# Side-chain replacements in an antibody Fv directed at CitS

The target was the sensor protein CitS of Halalkalibacterium halodurans: AQTHEFSNKLNTISGFLQLGKIDEAVDFIQKERKIQQEWIHFFIERVNDPTVSAVLLGKISQAQELGIDVDIDPSSQLLTPLQERQQELLVTMIGNLLENAFDALLASGIENKKIYISFTDMGDDFIFEVEDNGPGIPPQLMESIFEEGFSTKEGTHRGFGLALVKKAVHELGGAIFLEEGELGGACFVLTIPKHE

The starting Fv was: VH: EVQLVESGGGLVQPGGSLRLSCAASGFTFSNYAIHWVRQAPGKGLEWVARISWSGKYTRYADSVKGRFTISADTSKNTAYLQMNSLRAEDTAVYYCARGGFRYPLDYWGQGTLVTVSS VL: DIQMTQSPSSLSASVGDRVTITCRASQSIYSYVAWYQQKPGKAPKLLIYAASSLESGVPSRFSGSRSGTDFTLTISSLQPEDFATYYCQQYYSWPLTFGQGTKVEIK

The two are predicted to dock like this:
């Protein structure tokens, strides 16, 4: 996936240069280099699992294409090695939580779409948080958003994939919580015990 | 099989009171809410009230606030609509329906007729 | 309150016709729209939710769509059993509100 996207970006740059649009090529390179390098350096230093890094980078790139501003808490880290099953399920959970946030933000029509991500391995649990500034989730629906099939009857596009996240985190002995966030939308928190 | 069955309708004088019941079965109640929707003869649908199955979250249409009270008894899987200070314009078929906040009304009962007439 | 302005109020159509009913919301409600069918003497039945999702057990000739605040219910090939009144409904915010209904007569 990264190789395919890289190839496409090279073709874009080549196209600008072949048309003599030097300023556009430079602007494109600076934008892509700044965004990609900044995130690449962050993940090299802070995330020791290449599969988790790839899913986060892919989703951040997707968010940028959708006009969604993504920020990551600078203290975030995942340096503790993941067991194979933890890695497989965490990738699925992160992907689904971010897609849920994308869908809610796109359906909301708000102009300044934001997502805040934080994660840590400093305690006895891995903790991941995904917060958005979209429509929140009413308290009476908090449990039902995790049920299979709920999202097909709900017009928010929230809840799609959340049943899978709940199943996955429970398989790892962890939990998912919905908390109030500072951005005014939904804040999903995953906790996963480190037990080997 | 999801089922909702209303009862308690009838003829009542203006200023009177009536209690409607909605017996529910066939689903996990804690994940849903029960709504009351009414339909005056020959008219459209009007949402009246709703209660989360926990009993914690209620909402009322402005036309019935202060006069109607929605409640639920989880031990009997039944929701209630207590209607006080009834007026002629409250005459309608009253339906209970399963739903929730930002969740469609996906199952409806058969309705029970309330007639407010002197 | 969010008003749902439904049109037409009634229509007559022949078996096999394509029928379109529209509903306009007075403000943004995203895709929080349901369509119900009500036959005489019966309770409403959910057909479409989330503007375009077909409820289980509903024939595929029914479909829904959204363009901004405009919502459409389409019956691609009208059948005799489709004689009914149809209502749109927003479920984005309280109070829940319905369109005034569209009576479909088969002629």
């Amino acid at each position: 996936a990264q190789t395919h996207e890289f190839s496409n970006k090279l073709n874009t740059i080549s196209g600008f240069l072949q048309l003599g649009k030097i300023d556009e090529a430079v602007d494109f390179i600076q934008k892509e280099r700044k965004i990609q390098q900044e995130w690449i350096h962050f993940f090299i230093e802070r995330v020791n699992d290449p599969t988790v890094s790839a899913v986060l980078l892919g989703k951040i790139s997707q968010a940028q294409e959708l006009g969604i501003d993504v920020d990551i808490d600078p203290s975030s880290q995942l340096l503790t090695p993941l067991q194979e099953r933890q890695q497989e399920l965490l990738v699925t959970m992160i992907g689904n939580l971010l897609e849920n946030a994308f869908d809610a933000l796109l359906a909301s029509g708000i102009e300044n779409k934001k997502i805040y991500i934080s994660f840590t391995d400093m305690g006895d649990d891995f903790i991941f948080e995904v917060e958005d500034n979209g429509p929140g989730i009413p308290p009476q629906l908090m449990e039902s958003i995790f049920e299979e099939g709920f999202s097909t009857k709900e017009g928010t596009h929230r809840g799609f994939g959340l049943a899978l996240v709940k199943k996955a985190v429970h398989e790892l002995g962890g939990a998912i919580f919905l908390e109030e966030g500072e951005l005014g939308g939904a804040c999903f928190v995953l906790t996963i015990p480190k037990h080997e | 099989e999801v089922q909702l069955v209303e009862s308690g309708g009838g003829l009542v004088q203006p200023g009177g009171s009536l209690r409607l019941s909605c017996a529910a079965s066939g689903f996990t109640f804690s994940n849903y809410a029960i709504h009351w929707v009414r339909q005056a003869p020959g008219k459209g649908l009007e949402w009246v009230a709703r209660i989360s199955w926990s009993g914690k979250y209620t909402r009322y249409a402005d036309s019935v606030k202060g006069r109607f009270t929605i409640s639920a008894d989880t031990s009997k899987n039944t929701a209630y609509l207590q209607m006080n200070s009834l007026r002629a314009e409250d005459t309608a078929v009253y339906y209970c329906a399963r739903g929730g906040f930002r969740y469609p009304l996906d199952y409806w009962g058969q309705g029970t007729l309330v007639t407010v007439s002197s | 309150d969010i008003q749902m302005t439904q049109s037409p109020s009634s229509l007559s159509a022949s078996v096999g016709d394509r029928v379109t009913i529209t509903c306009r919301a007075s403000q943004s409600i995203y895709s929080y729209v349901a369509w119900y069918q009500q036959k005489p003497g019966k309770a409403p039945k959910l057909l479409i939710y989330a503007a375009s999702s077909l409820e289980s057990g509903v024939p595929s000739r029914f479909s829904g769509s959204r363009s901004g605040t405009d919502f459409t219910l389409t019956i691609s090939s009208l059948q005799p059993e489709d004689f009914a009144t149809y209502y749109c409904q927003q479920y984005y915010s309280w109070p829940l509100t319905f369109g005034q209904g569209t009576k479909v007569e088969i002629k």

The site comprised target strands and loops in which acidic residues, including D71, D73, E129 and E182, accompanied nonpolar ones such as M122 and I127. Numbering is sequential along each chain, and binder residues are marked VH or VL.

All structures and binding changes were predicted by computation, and none was measured in the laboratory. Each variant was made from, and compared with, the best design so far, termed the template. The first template had no reliable placement on CitS.

## The CDR loops of VH and VL

Under the replacements S to Y at position 52 and K to G at position 56 of VH, with E to Q at position 55 of VL, predicted binding remained equally poor. Neither design was placed reliably enough to assign contacts.

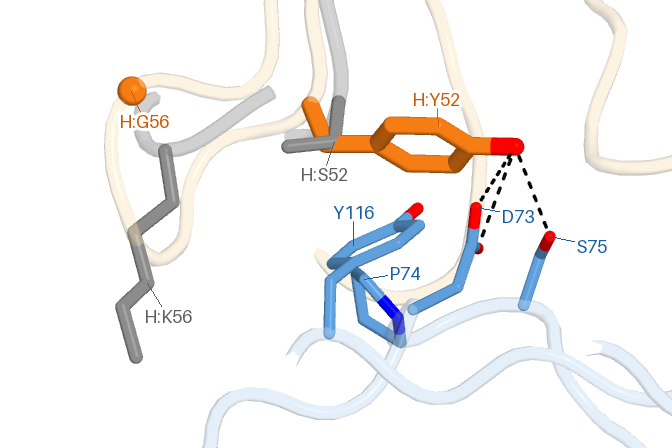
VH S to Y at position 52 and K to G at position 56, superposed near target D73, P74, S75 and Y116, with old side chains gray, new ones orange and target residues blue. These views use one predicted model apiece and draw its polar contacts as dashes; the text counts only contacts that most of the models share.

For F to G at VH position 101 with E to G at VL position 55, the computed outcome was a wash. Removing these side chains left the pose unresolved.

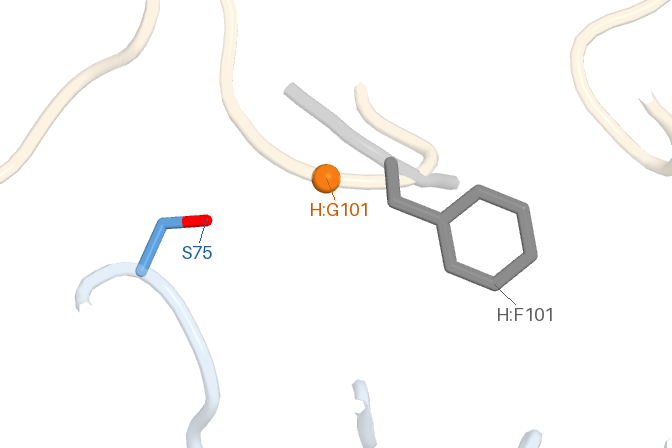
VH F to G at position 101, near target S75.

A variant combining N to S at position 31 and K to G at position 56 of VH with E to Q at VL position 55 was judged equivalent in predicted binding. It too lacked a dependable pose.

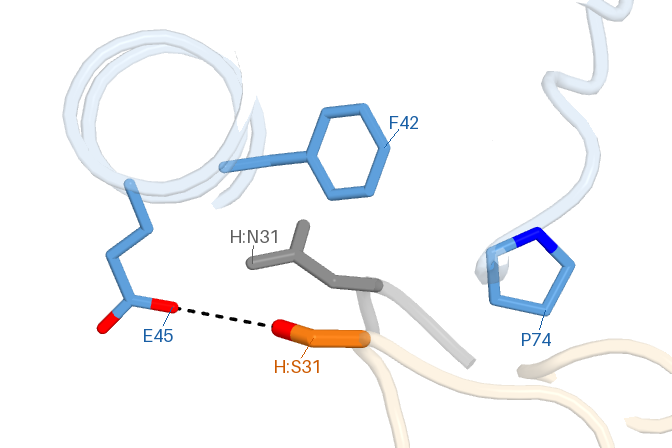
VH N to S at position 31, near target F42, E45 and P74.

Replacing K with G at VH position 56 and A with K at VL position 50 had a neutral influence on modelled binding. Placement stayed uncertain, and the starting design remained the template.

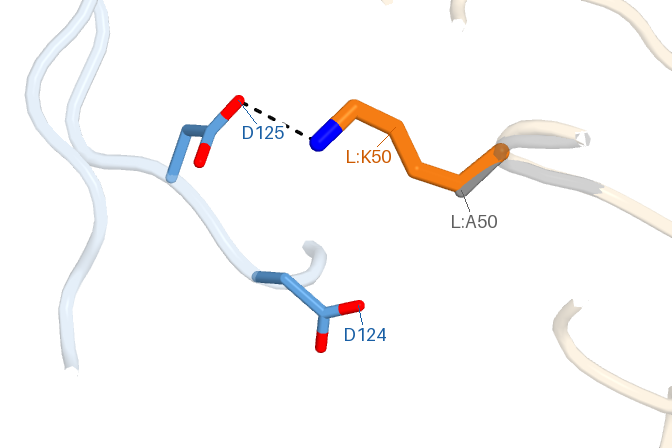
VL A to K at position 50, near target D124 and D125.

With K to G at VH position 56 and S to R at VL position 93, the Fv was expected to bind more tightly, and it became the template. Arginine might suit an acidic site, but no trustworthy contacts were available to explain the gain.

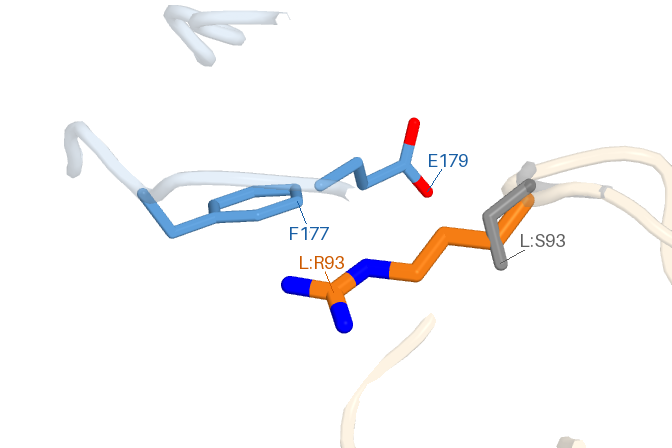
VL S to R at position 93, near target F177 and E179.

Binding was evaluated for S to K at position 31 and R to S at position 93 of VL, which probably hurt it in the prediction. A positive charge moved from CDR-L3 to CDR-L1, with no clear pose to interpret.

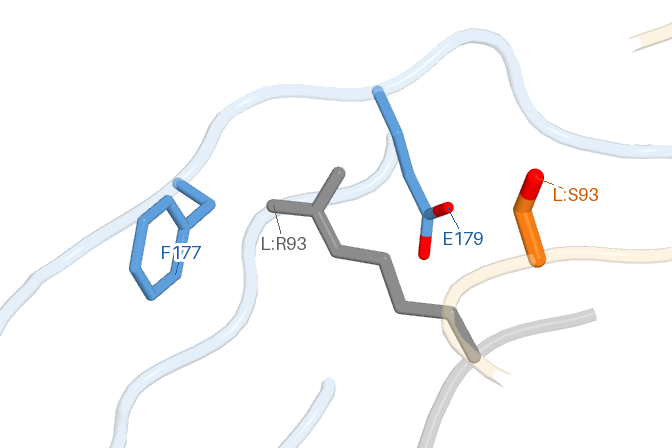
VL R to S at position 93, near target F177 and E179.

Under L to M at VH position 105, with E to Q at position 55 and R to S at position 93 of VL, predicted binding was essentially unaffected, and the template stood. Although the pose remained uncertain, this suggested that VL R93 was dispensable.

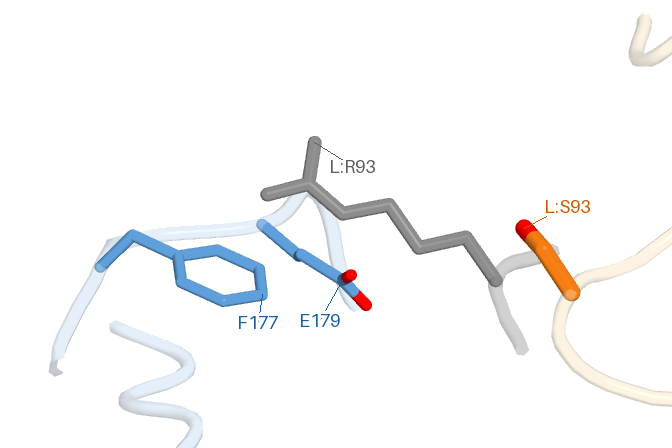
VL R to S at position 93, beside target F177 and E179.

## CDR-H1 and accompanying positions

For I to M at VH position 34, with E to Q at position 55 and R to S at position 93 of VL, the computed outcome was a probable loss. No settled interface accounted for it.

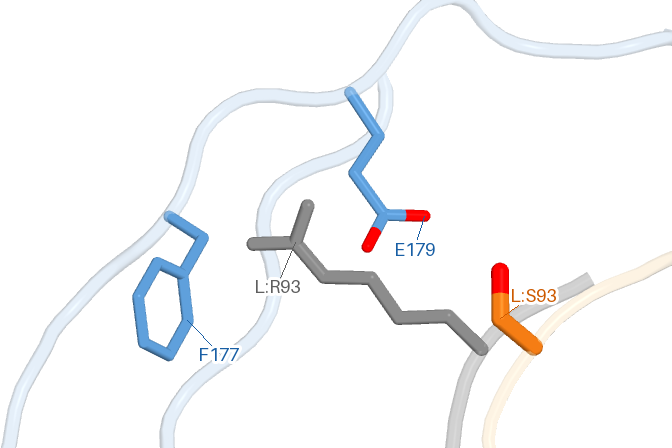
Target F177 and E179 with VL R to S at position 93.

The variant carrying A to H at VH position 33, with E to Q at position 55 and R to S at position 93 of VL, was judged far better in predicted binding and became the template. A defined pose emerged, in which VH H33 lay against target D73 and hydrogen-bonded to it, as an imidazole readily does with a carboxylate. The VL replacements made no lasting contact and had appeared in variants that gained nothing, so histidine was the likeliest cause, though it was not tested alone.

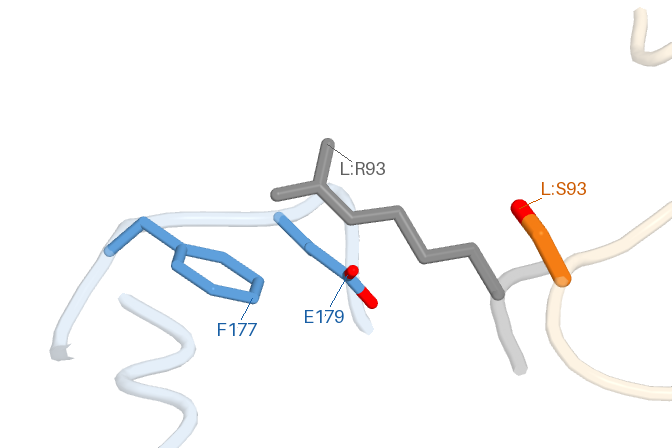
VL R to S at position 93, shown with target F177 and E179.

Together, H to A at position 33, S to N at position 54 and G to S at position 55 of VH strongly disfavored modelled binding. VH A33 lost the bond to target D73, and VH N54 lost the packing against target P74, although VH S55 reached target D71. VH R50 switched its salt bridge from target E182 to D73, suggesting that the Fv had shifted.

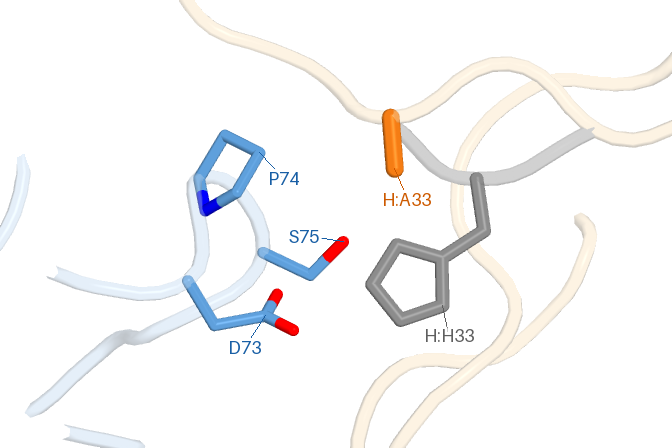
VH H to A at position 33, near target D73, P74 and S75.

With H to A at VH position 33 and A to Y at VL position 50, the Fv was expected to bind far more weakly. The defined pose disappeared. Tyrosine may have been too large where VL A50 had grazed target M122 and G123, but this second loss again implicated VH H33, which the template retained.

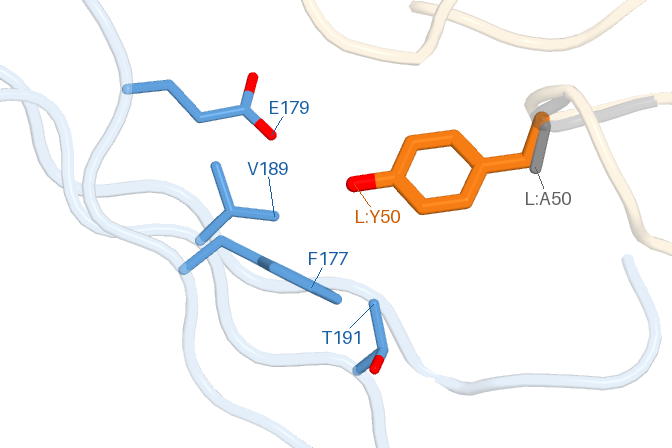
VL A to Y at position 50, superposed near target F177, E179, V189 and T191.

## The CDR3 loops and their neighbours

Binding was evaluated for W to P at VH position 53 with four VL replacements: Q to E at position 55, Y to H at position 91, W to R at position 94 and L to Y at position 96. The set slightly helped predicted binding and was carried forward. Whereas VL W94 had only brushed target E182, arginine formed salt bridges with target E129 and E182. VL H91 lightly touched target M122, and VH Y103 gained hydrogen bonds to target Q77 and the S75 backbone. The other replaced residues made no stable contact. Charge pairing may have contributed, but its share was unknown.

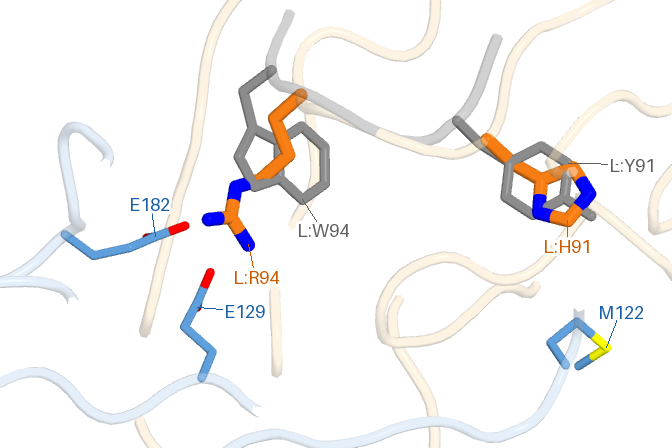
VL W to R at position 94 and Y to H at position 91, near target M122, E129 and E182.

Under Y to I at position 57, G to N at position 100, Y to L at position 103 and P to F at position 104 of VH, with Y to L at VL position 30, predicted binding was far worse. All the new side chains packed against the target, but the tyrosines' hydrogen bonds vanished: VH Y57 to target D71, VH Y103 to target S75 and Q77, and VL Y30 to target T191. VH F101 and R102 also lost their packing against target I127. Aliphatic packing apparently could not substitute for these interactions.

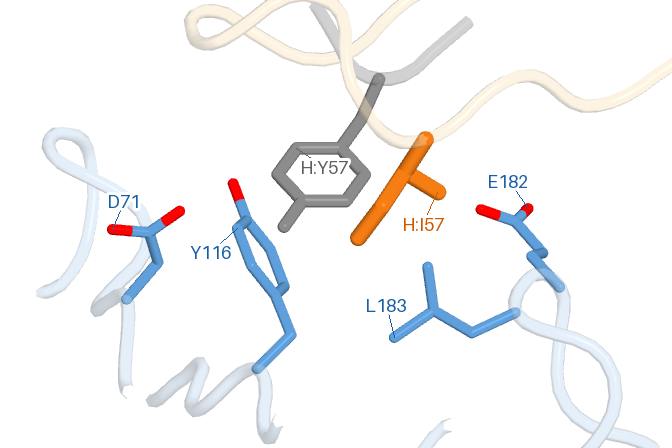
VH Y to I at position 57, near target D71, Y116, E182 and L183.

For N to V at VH position 31, with Y to K at position 30, Y to E at position 32, Y to I at position 49 and Y to V at position 92 of VL, the computed outcome was a large loss. The VL tyrosines had covered target T120, M122, G123, D125, I127 and T191, hydrogen-bonding to T191 and the G123 and D125 backbones. Their successors made only glancing contacts, and VL E32 may also have been repelled by nearby target aspartates. A new main-chain bond between VH V31 and target S75 evidently did not compensate.

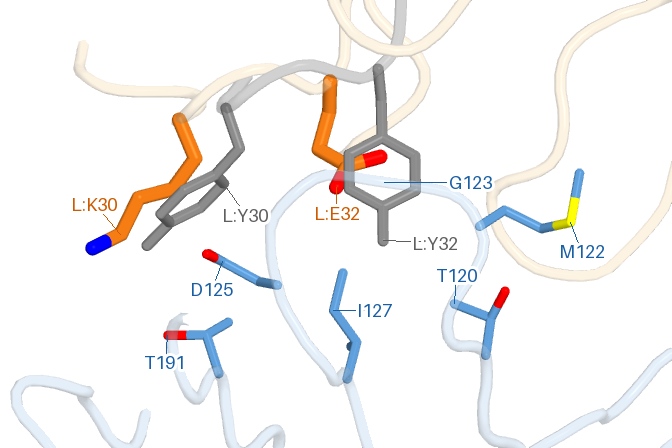
VL Y to E at position 32 and Y to K at position 30, near target T120, M122, G123, D125, I127 and T191.

## CDR-H2 and the loops facing target M122

The next variant combined G to R at position 55, Y to W at position 103, L to F at position 105 and Y to S at position 107 of VH with R to W at VL position 94. Its predicted binding was judged better, and it became the template. VH R55 packed against target D71 and formed a salt bridge that glycine could not offer, while VH R59 gained one with target E180. VH W103 rested on target S75 and M122 without tyrosine's hydrogen bonds, and VH F105 and S107 made no persistent contact. The gain came despite the loss of the VL R94 salt bridges, which thus seemed inessential.

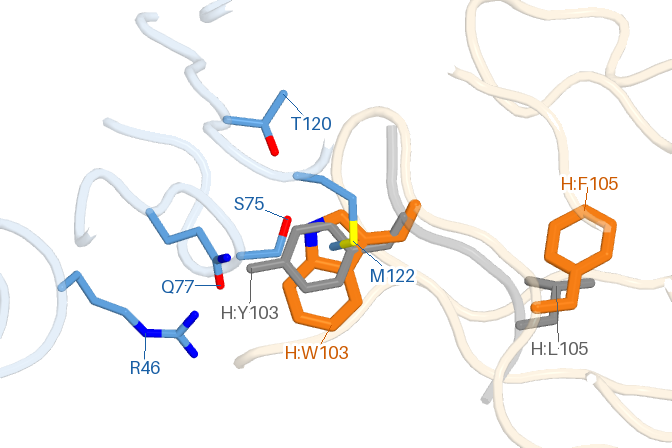
VH Y to W at position 103 and L to F at position 105, near target S75, Q77, T120 and M122.

Together, N to D at position 31 and R to H at position 55 of VH, with S to R at position 28, S to H at position 53 and Y to R at position 96 of VL, slightly favored modelled binding and were all kept. Where asparagine had made only faint contact, VH D31 formed a salt bridge with target R46 and a main-chain bond with target S75. VH H55 gave up the salt bridge to target D71 but packed against it and target Y116, and VH R59 lost its bridge to target E180. VL H53 grazed target M122 and D124, while neither new arginine engaged the target steadily. These offsetting changes may explain the small margin.

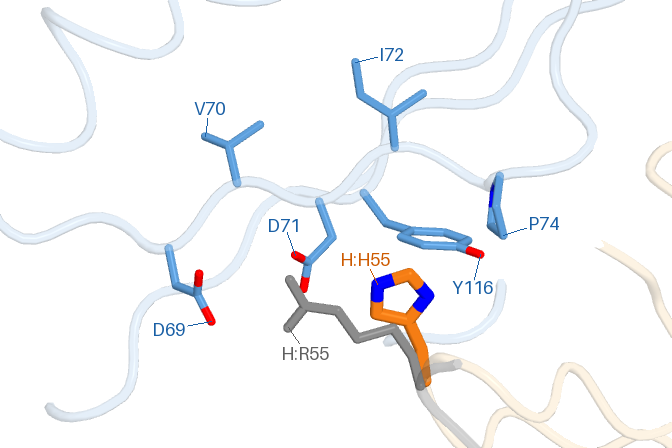
VH R to H at position 55, near target D71, P74 and Y116.

With R to S at position 28 and H to R at position 91 of VL, the Fv was expected to bind far more weakly. VL R91 hydrogen-bonded to the backbone of target M122, a residue histidine had merely skimmed. However, VH P104 lost its packing there, and VL Y30 lost its packing on target D125 and its bond to target T191. Since VL position 28 had no stable contact in either form, the long arginine at position 91 may have displaced its neighbours, although the replacements were not separated.

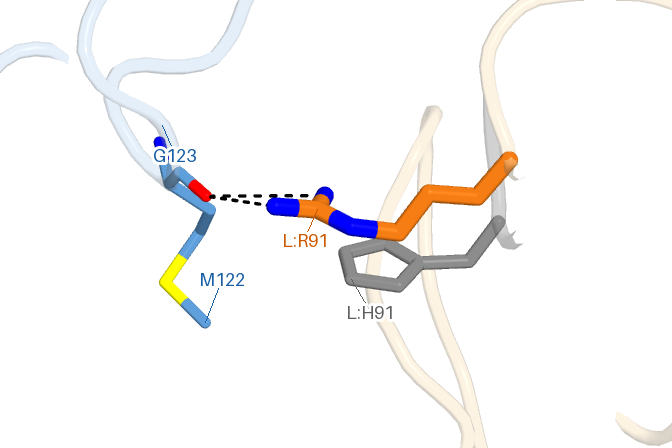
VL H to R at position 91, near target M122 and G123.

## The interface as a whole

The best design overall, predicted to bind far better than the start and with a well-defined interface, was: VH: EVQLVESGGGLVQPGGSLRLSCAASGFTFSDYHIHWVRQAPGKGLEWVARISPSHGYTRYADSVKGRFTISADTSKNTAYLQMNSLRAEDTAVYYCARGGFRWPFDSWGQGTLVTVSS VL: DIQMTQSPSSLSASVGDRVTITCRASQRIYSYVAWYQQKPGKAPKLLIYAASHLESGVPSRFSGSRSGTDFTLTISSLQPEDFATYYCQQHYSWPRTFGQGTKVEIK

It retained the replacements D31, H33, P53, H55, G56, W103, F105 and S107 in VH, and R28, H53, H91 and R96 in VL.

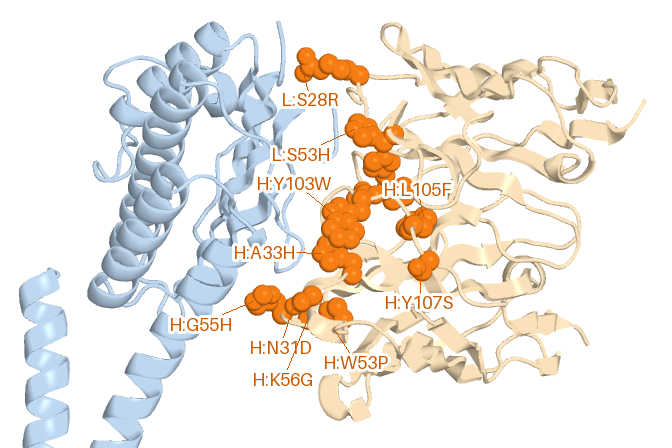
The final complex, with the target pale blue, the binder pale orange and side chains differing from the start as orange spheres.

The predictions favored an aromatic core. VH F101 lay across target S118, F119, T120, I127 and E129, while VH W103 and P104 joined VL Y49 and A50 around target M122. Tyrosines at VL positions 30 and 32 combined packing with hydrogen bonds, and VL Y92 rested on target I127.

Around this core, they favored complementary polar groups, most clearly histidine at VH position 33 for target D73. Arginines at VH positions 50 and 59 met target E182, VH R102 met target E129 and E179, and aspartate at VH position 31 met target R46. Rings at VH positions 55 and 57 covered target Y116.

The predictions disfavored variants that returned VH position 33 to alanine, exchanged contacting tyrosines for aliphatic or charged residues, or placed arginine at VL position 91, although each of these changes was tested only in combination with others.